# A minibinder against a DUF7041 domain-containing protein

The binder covers a largely nonpolar helical surface and a neighbouring loop near the N-terminus of its target, a DUF7041 domain-containing protein from Bilateria. Nothing here is measured: structures and binding effects alike are computational predictions.

Target sequence: MHAVALKLPEFWQEHAAVWFAQAEAQFALRGITQEDTKYYYVVAALNSSTASRVLSLLQDPPEADKYLALKQLLLETFELSEPGACAVAPYTAWFGDSKPSN

Starting binder: SYIENMIIKILYDAMVKVFAAELKDSGKEEFERLLSEYSEQFLRDENVTLSYDFIDNGDGTIKAIIYAHLKDGSVLTDSVIIKN

Folding the sequences together gives this model.
Amino acid sequence: MHAVALKLPEFWQEHAAVWFAQAEAQFALRGITQEDTKYYYVVAALNSSTASRVLSLLQDPPEADKYLALKQLLLETFELSEPGACAVAPYTAWFGDSKPSN
Amino acid sequence: SYIENMIIKILYDAMVKVFAAELKDSGKEEFERLLSEYSEQFLRDENVTLSYDFIDNGDGTIKAIIYAHLKDGSVLTDSVIIKN
Repeated sequence: MHAVALKLPEFWQEHAAVWFAQAEAQFALRGITQEDTKYYYVVAALNSSTASRVLSLLQDPPEADKYLALKQLLLETFELSEPGACAVAPYTAWFGDSKPSN
Repeated sequence: SYIENMIIKILYDAMVKVFAAELKDSGKEEFERLLSEYSEQFLRDENVTLSYDFIDNGDGTIKAIIYAHLKDGSVLTDSVIIKN
């Protein structure tokens, strides 16, 4: 088999949910199902800034479900840093909205 | 700093574990070729070098041990079963 090593793109702090959607598509395409394996792929994709924000988990990961724990923490840290967009003031990527304020 | 060094070790340890996962059930020649390619592709211009050992399990499989040698002298490691 011509093994092309899966290297996830560096974690996207401003687009964490999209990043995980792409990562999980890659895991599915490659048949990667083990929680520990997914966990290490994600950790290897972090830069120092992101790793420092979640360092307490990285130093002492749970024995079970460590991928889920890291995914939830990253989404909580970066995707939920600004509460959902106000329904009264809609915005979309089609109008050049590059990032929400927070 | 101490925290930056700790973060770097965590990130390289994860990379070693990824390499081991990618090399599971390979043959010895394929293992050597791919690990060399990983070093060139992912560790170029890094202060990390890779080495490995093979331990024959005696049952048609081999325990392949990957070592990552960091600049501060520490060694990160993982192992994986490959085909003889």

All mutations are in the binder, and each variant is made from, and compared with, the best design so far.

## 1. p.Ala14Ile

How would you characterise the impact of p.Ala14Ile on the bound state?

Result: The bound state is predicted to be greatly destabilised. Ala14, in the binder's first helix, nestles against target Tyr40, Val43 and Ala44. The variant cannot be placed reliably on the target, suggesting that a branched side chain does not fit here.

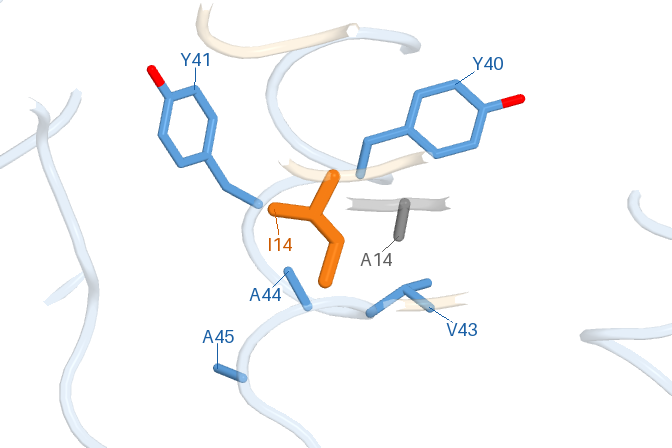
p.Ala14Ile overlaid on the earlier pose near target Tyr40, Val43 and Ala44, with the old side chain gray, the new one orange and target residues blue. In every panel, a dashed line is a polar contact in that particular model; some don't hold up in repeat predictions, and the text doesn't count them.

## 2. p.Leu11Ile + p.Glu22Gln

If p.Leu11Ile + p.Glu22Gln were made, would you call the result a stronger or weaker binder?

Result: Stronger, by prediction, and both mutations are carried forward. In the first helix, position 11 trades target Val43 for Ala44. Gln22 keeps glutamate's contact with target Ala5 and hydrogen bond to Tyr41, without the charge. Either change could be responsible.

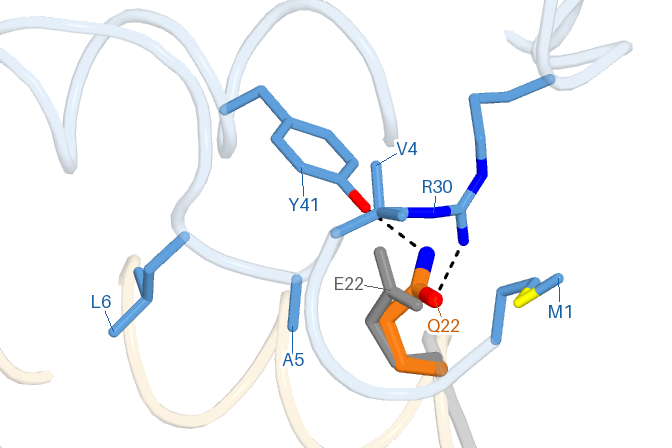
p.Glu22Gln beside target Ala5, Leu6 and Tyr41.

## 3. p.Ile10Met

Which direction does binding move with p.Ile10Met?

Result: Predicted binding moves downward. Ile10, in the first helix, rests on target Leu58. Methionine also reaches target Leu55 and Gln59, but binder Met6 loses Gln59. The flexible chain may simply compete with its neighbour.

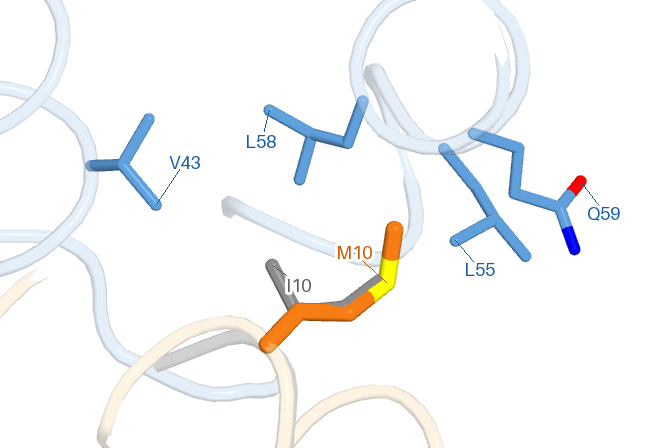
p.Ile10Met beside target Leu55, Leu58 and Gln59.

## 4. p.Leu70Arg

Will the target be bound less tightly after p.Leu70Arg?

Result: No, much more tightly in the prediction, and Arg70 is kept. Neither side chain at this second-strand position makes lasting contact with the target. The binder shifts, however: its Ile11 gains target Asn47, and its Glu30 hydrogen-bonds to the backbone of target Ala5. The benefit appears indirect, and the contacts do not explain the shift.

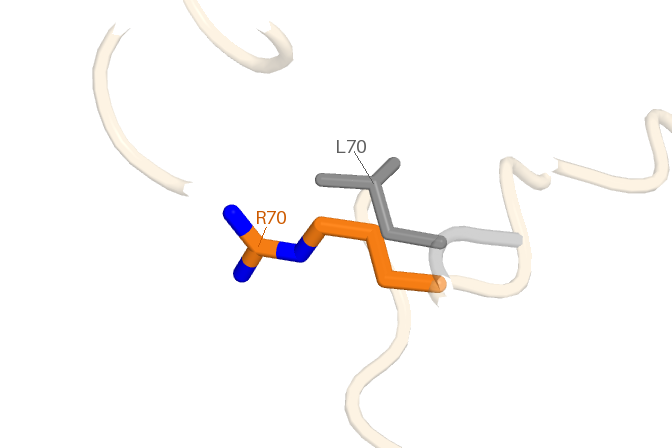
p.Leu70Arg, with the old binder overlaid on the new pose and no target residue nearby.

## 5. p.Met6Trp + p.Glu37Gln

Would p.Met6Trp + p.Glu37Gln be a gain or a loss for binding to the target?

Result: Neither one, as modelled, so the pair is dropped. Trp6, in the first helix, keeps target Gln59 and adds Leu55. Position 37, in the second helix, lies against target Lys7 with or without its charge.

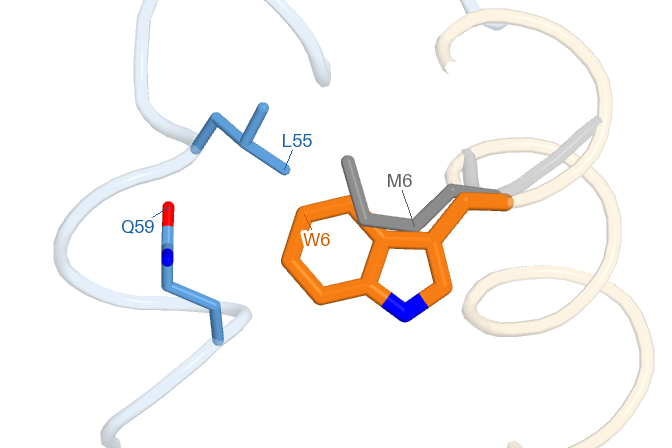
p.Met6Trp beside target Leu55 and Gln59.

## 6. p.Ile11Gln + p.Met15Gln

What impact does p.Ile11Gln + p.Met15Gln have on the bound state?

Result: The modelled bound state is strongly destabilised. Position 11 exchanges packing against target Ala44 and Asn47 for hydrogen bonds to the backbone of Val43 and Leu46, while position 15 still only grazes target Ala44. The binder shifts, and its Ile7 loses target Ser48 and Leu55. The new bonds probably fail to repay the cost of taking a polar group out of water.

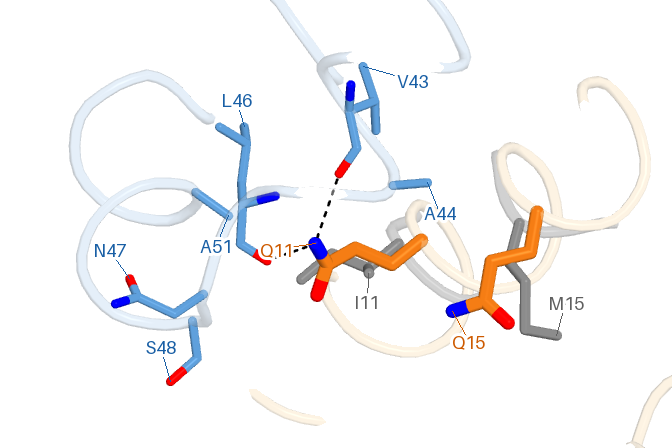
p.Ile11Gln + p.Met15Gln beside target Val43, Ala44, Leu46 and Asn47.

## 7. p.Val18Leu

Would p.Val18Leu give a stronger or weaker binder?

Result: Neither; predicted binding is comparable, and Val18 stays. Both side chains reach from the first helix to target Tyr40 and Tyr41, whose rings seem to accept either aliphatic shape.

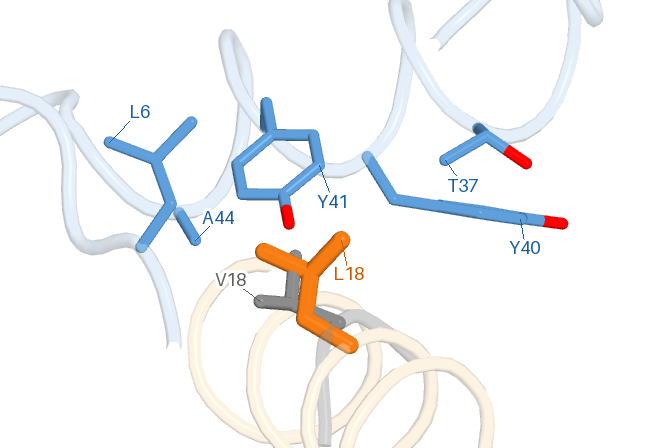
p.Val18Leu beside target Tyr40 and Tyr41.

## 8. p.Tyr38Glu

Which way does binding move with p.Tyr38Glu?

Result: Sharply downward, by prediction. Tyr38, in the second helix, spans target Lys7 and Ala44, whereas glutamate lies against target Ala5. Binder Glu30 also loses its bond to the target backbone. A ring bridging loop and helix apparently matters more than a negative charge near the lysine.

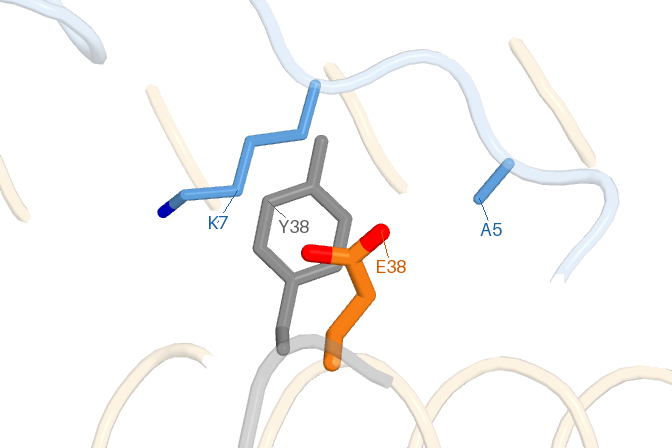
p.Tyr38Glu near target Ala5 and Lys7, with the old binder overlaid on the new pose.

## 9. p.Glu30Tyr + p.Tyr38Trp

Will the target be held less tightly after p.Glu30Tyr + p.Tyr38Trp?

Result: Yes, less tightly, as computed. Tyr30 extends the second helix's contacts from target Ala5 to Ala3 and Val4, and Trp38 keeps target Lys7 and Ala44. These contacts do not explain the decline, and neither mutation can be singled out.

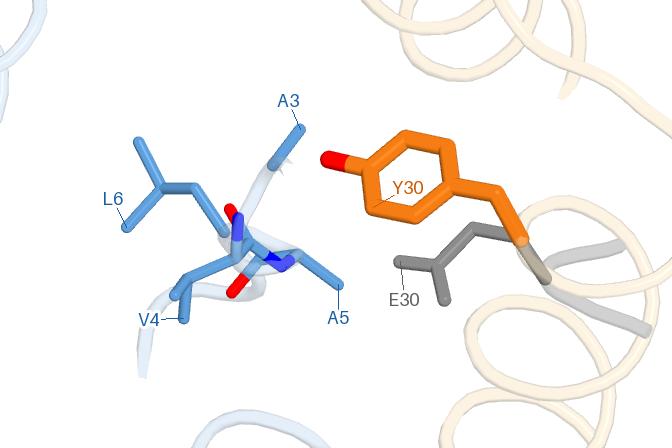
p.Glu30Tyr beside target Ala3, Val4 and Ala5.

## 10. p.Gln41His + p.Glu46Leu

Is p.Gln41His + p.Glu46Leu a gain or a loss for binding?

Result: Neither one is predicted, and the pair is not kept. In the second helix, His41 loses glutamine's hydrogen bond to target Lys7, keeps one to the backbone of target Ala44 and adds one to that of target Leu46. Binder Leu46 touches target Ser48 without glutamate's hydrogen bonds. Gains and losses may cancel.

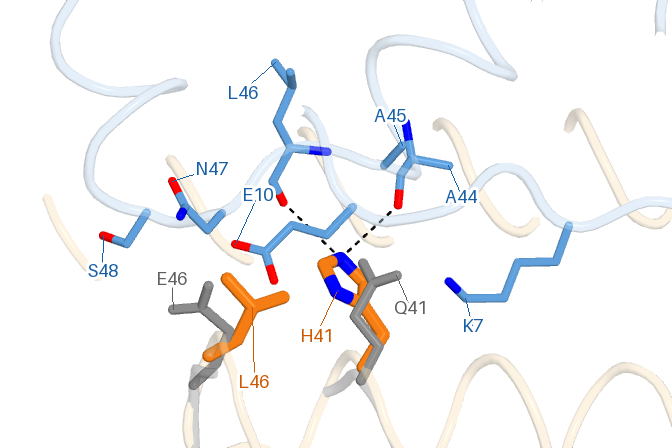
p.Gln41His + p.Glu46Leu beside target Lys7, Ala44, Leu46 and Ser48.

## 11. p.Lys17Phe + p.Glu46Leu

How does p.Lys17Phe + p.Glu46Leu affect the bound state?

Result: It is predicted to be destabilised. Phe17, in the first helix, leans on target Tyr40 as lysine does, but the binder shifts and its position 46 lets go of target Ser48. Since p.Glu46Leu is tolerated alongside His41, either Phe17 is costly or His41 compensates in that variant.

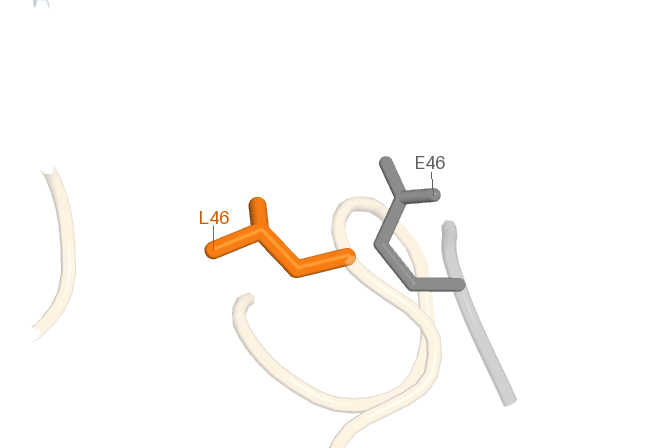
p.Glu46Leu, with the old binder overlaid on the new pose and no target residue within range.

## 12. p.Ile11Trp + p.Gln22Trp

With p.Ile11Trp + p.Gln22Trp, would you call the binder stronger or weaker?

Result: Much weaker, as modelled. Trp11 gives up target Ala44 and Asn47 and only brushes Val43 and Leu46. Trp22 reaches target Ala3, Val4, Arg30 and Ile32 but forfeits hydrogen bonds to Tyr41 and the Leu6 backbone. Bulk seems a poor substitute for fit and polar pairing.

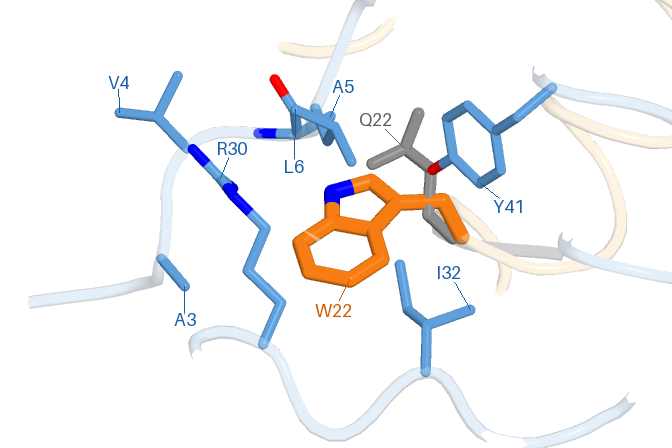
p.Gln22Trp among target Ala3, Val4, Ala5, Arg30 and Ile32.

## 13. p.Ile7His + p.Tyr38Glu

In which direction does p.Ile7His + p.Tyr38Glu move binding?

Result: Far downward in the prediction. His7, in the first helix, hydrogen-bonds to the backbone of target Ser48 but loses isoleucine's contact with Leu55. Glu38 leaves target Lys7 and Ala44 and only skims Val4. Because p.Tyr38Glu is very damaging alone, histidine's effect is unclear.

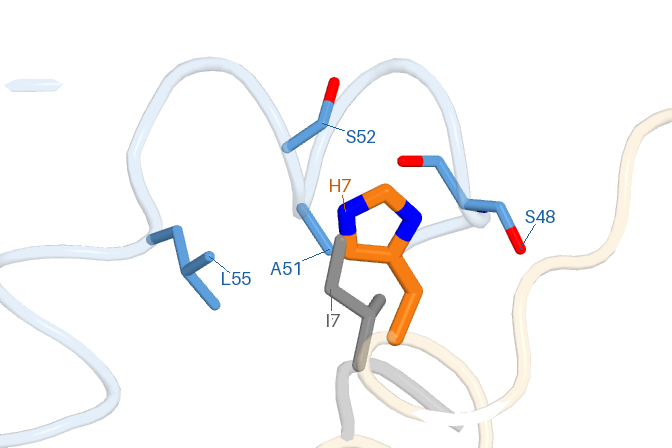
p.Ile7His beside target Ser48, Ala51, Ser52 and Leu55.

## 14. p.Gln41Leu + p.Asp78Ser

Is the target bound less tightly after p.Gln41Leu + p.Asp78Ser?

Result: Yes, far less tightly, by prediction. Leu41 touches target Ala5 and Lys7 but cannot make glutamine's hydrogen bonds to Lys7 and the Ala44 backbone, and the binder shifts. Position 78, in the third strand, has no lasting target contact either way. Leu41 is the likelier cause, though Arg70 shows that such positions can matter.

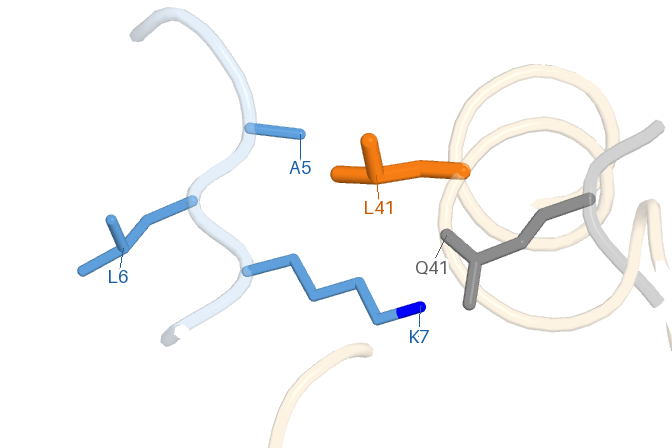
p.Gln41Leu near target Ala5, Leu6 and Lys7, with the old binder overlaid on the new pose.

## 15. p.Leu34Val

Would p.Leu34Val be a gain or a loss for binding?

Result: Neither one, as computed, and Leu34 stays. This second-helix leucine rests on target Ala5, which the shorter valine scarcely reaches, so that contact probably contributes little.

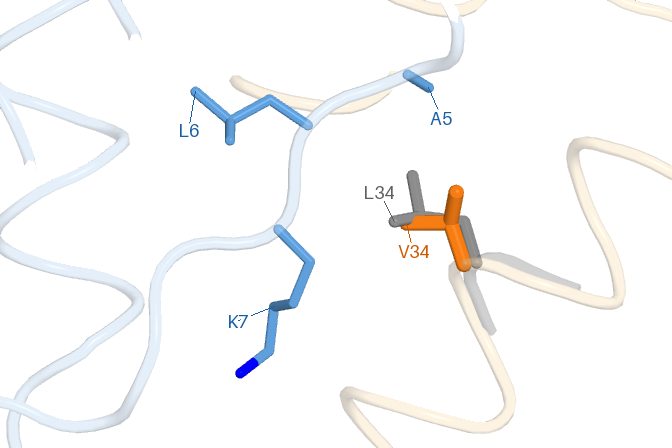
p.Leu34Val beside target Ala5, Leu6 and Lys7.

## 16. p.Arg44Pro

How would you characterise the effect of p.Arg44Pro on the bound state?

Result: The computed bound state is severely destabilised. Arg44's salt bridge to target Glu10 disappears, binder Ile11 loses target Ala44 and Asn47, and binder Glu30 loses its bond to target Ala5. Proline may also distort the second helix, so the lost charge need not be the whole cause.

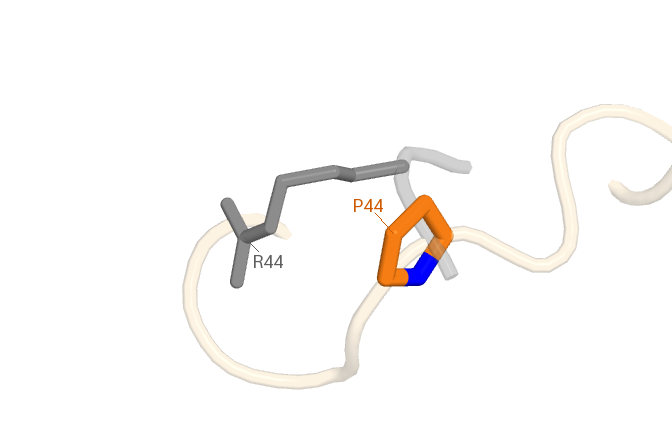
p.Arg44Pro, with the old binder overlaid on the new pose and no target residue close by.

## What this target wants from a binder

The best design overall is variant 4, carrying p.Leu11Ile + p.Glu22Gln + p.Leu70Arg. It is predicted to bind far better than the starting design, and its interface is modelled with confidence.

Final binder: SYIENMIIKIIYDAMVKVFAAQLKDSGKEEFERLLSEYSEQFLRDENVTLSYDFIDNGDGTIKAIIYAHRKDGSVLTDSVIIKN

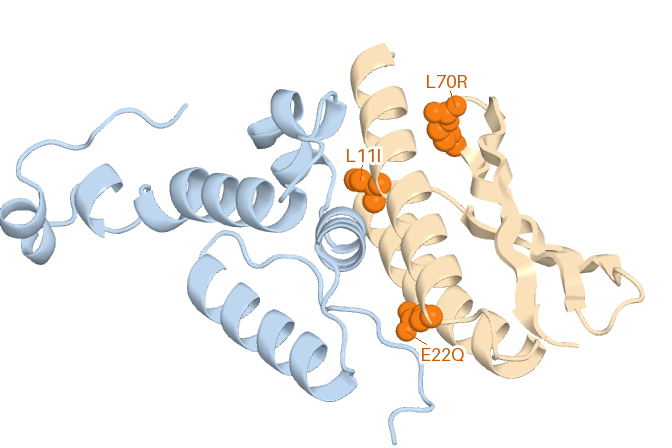
The final complex, with the target pale blue, the binder pale orange and the mutated side chains as orange spheres.

Along the binder's first helix, the predictions favour nonpolar side chains of modest size: Ile7 and Ile10 against target Leu55 and Leu58, Ile11 against target Ala44, a small Ala14, and valine or leucine at 18 against the target's tyrosines. Gln22 adds hydrogen bonds to target Tyr41 and the Leu6 backbone.

Along the second helix, they favour Tyr38 across target Lys7 and Ala44, surrounded by polar partners: Glu30 for the backbone of target Ala5, a hydrogen-bond donor at 41, Arg44 for target Glu10 and, less certainly, Glu46 for target Ser48. Away from the interface, they favour arginine over leucine at 70.

The predictions disfavour isoleucine at binder position 14, methionine at 10, glutamate at 38 and proline at 44. Paired mutations also caution against glutamine or tryptophan at 11, tryptophan at 22 and leucine at 41. Touching more of the target does not by itself improve predicted binding.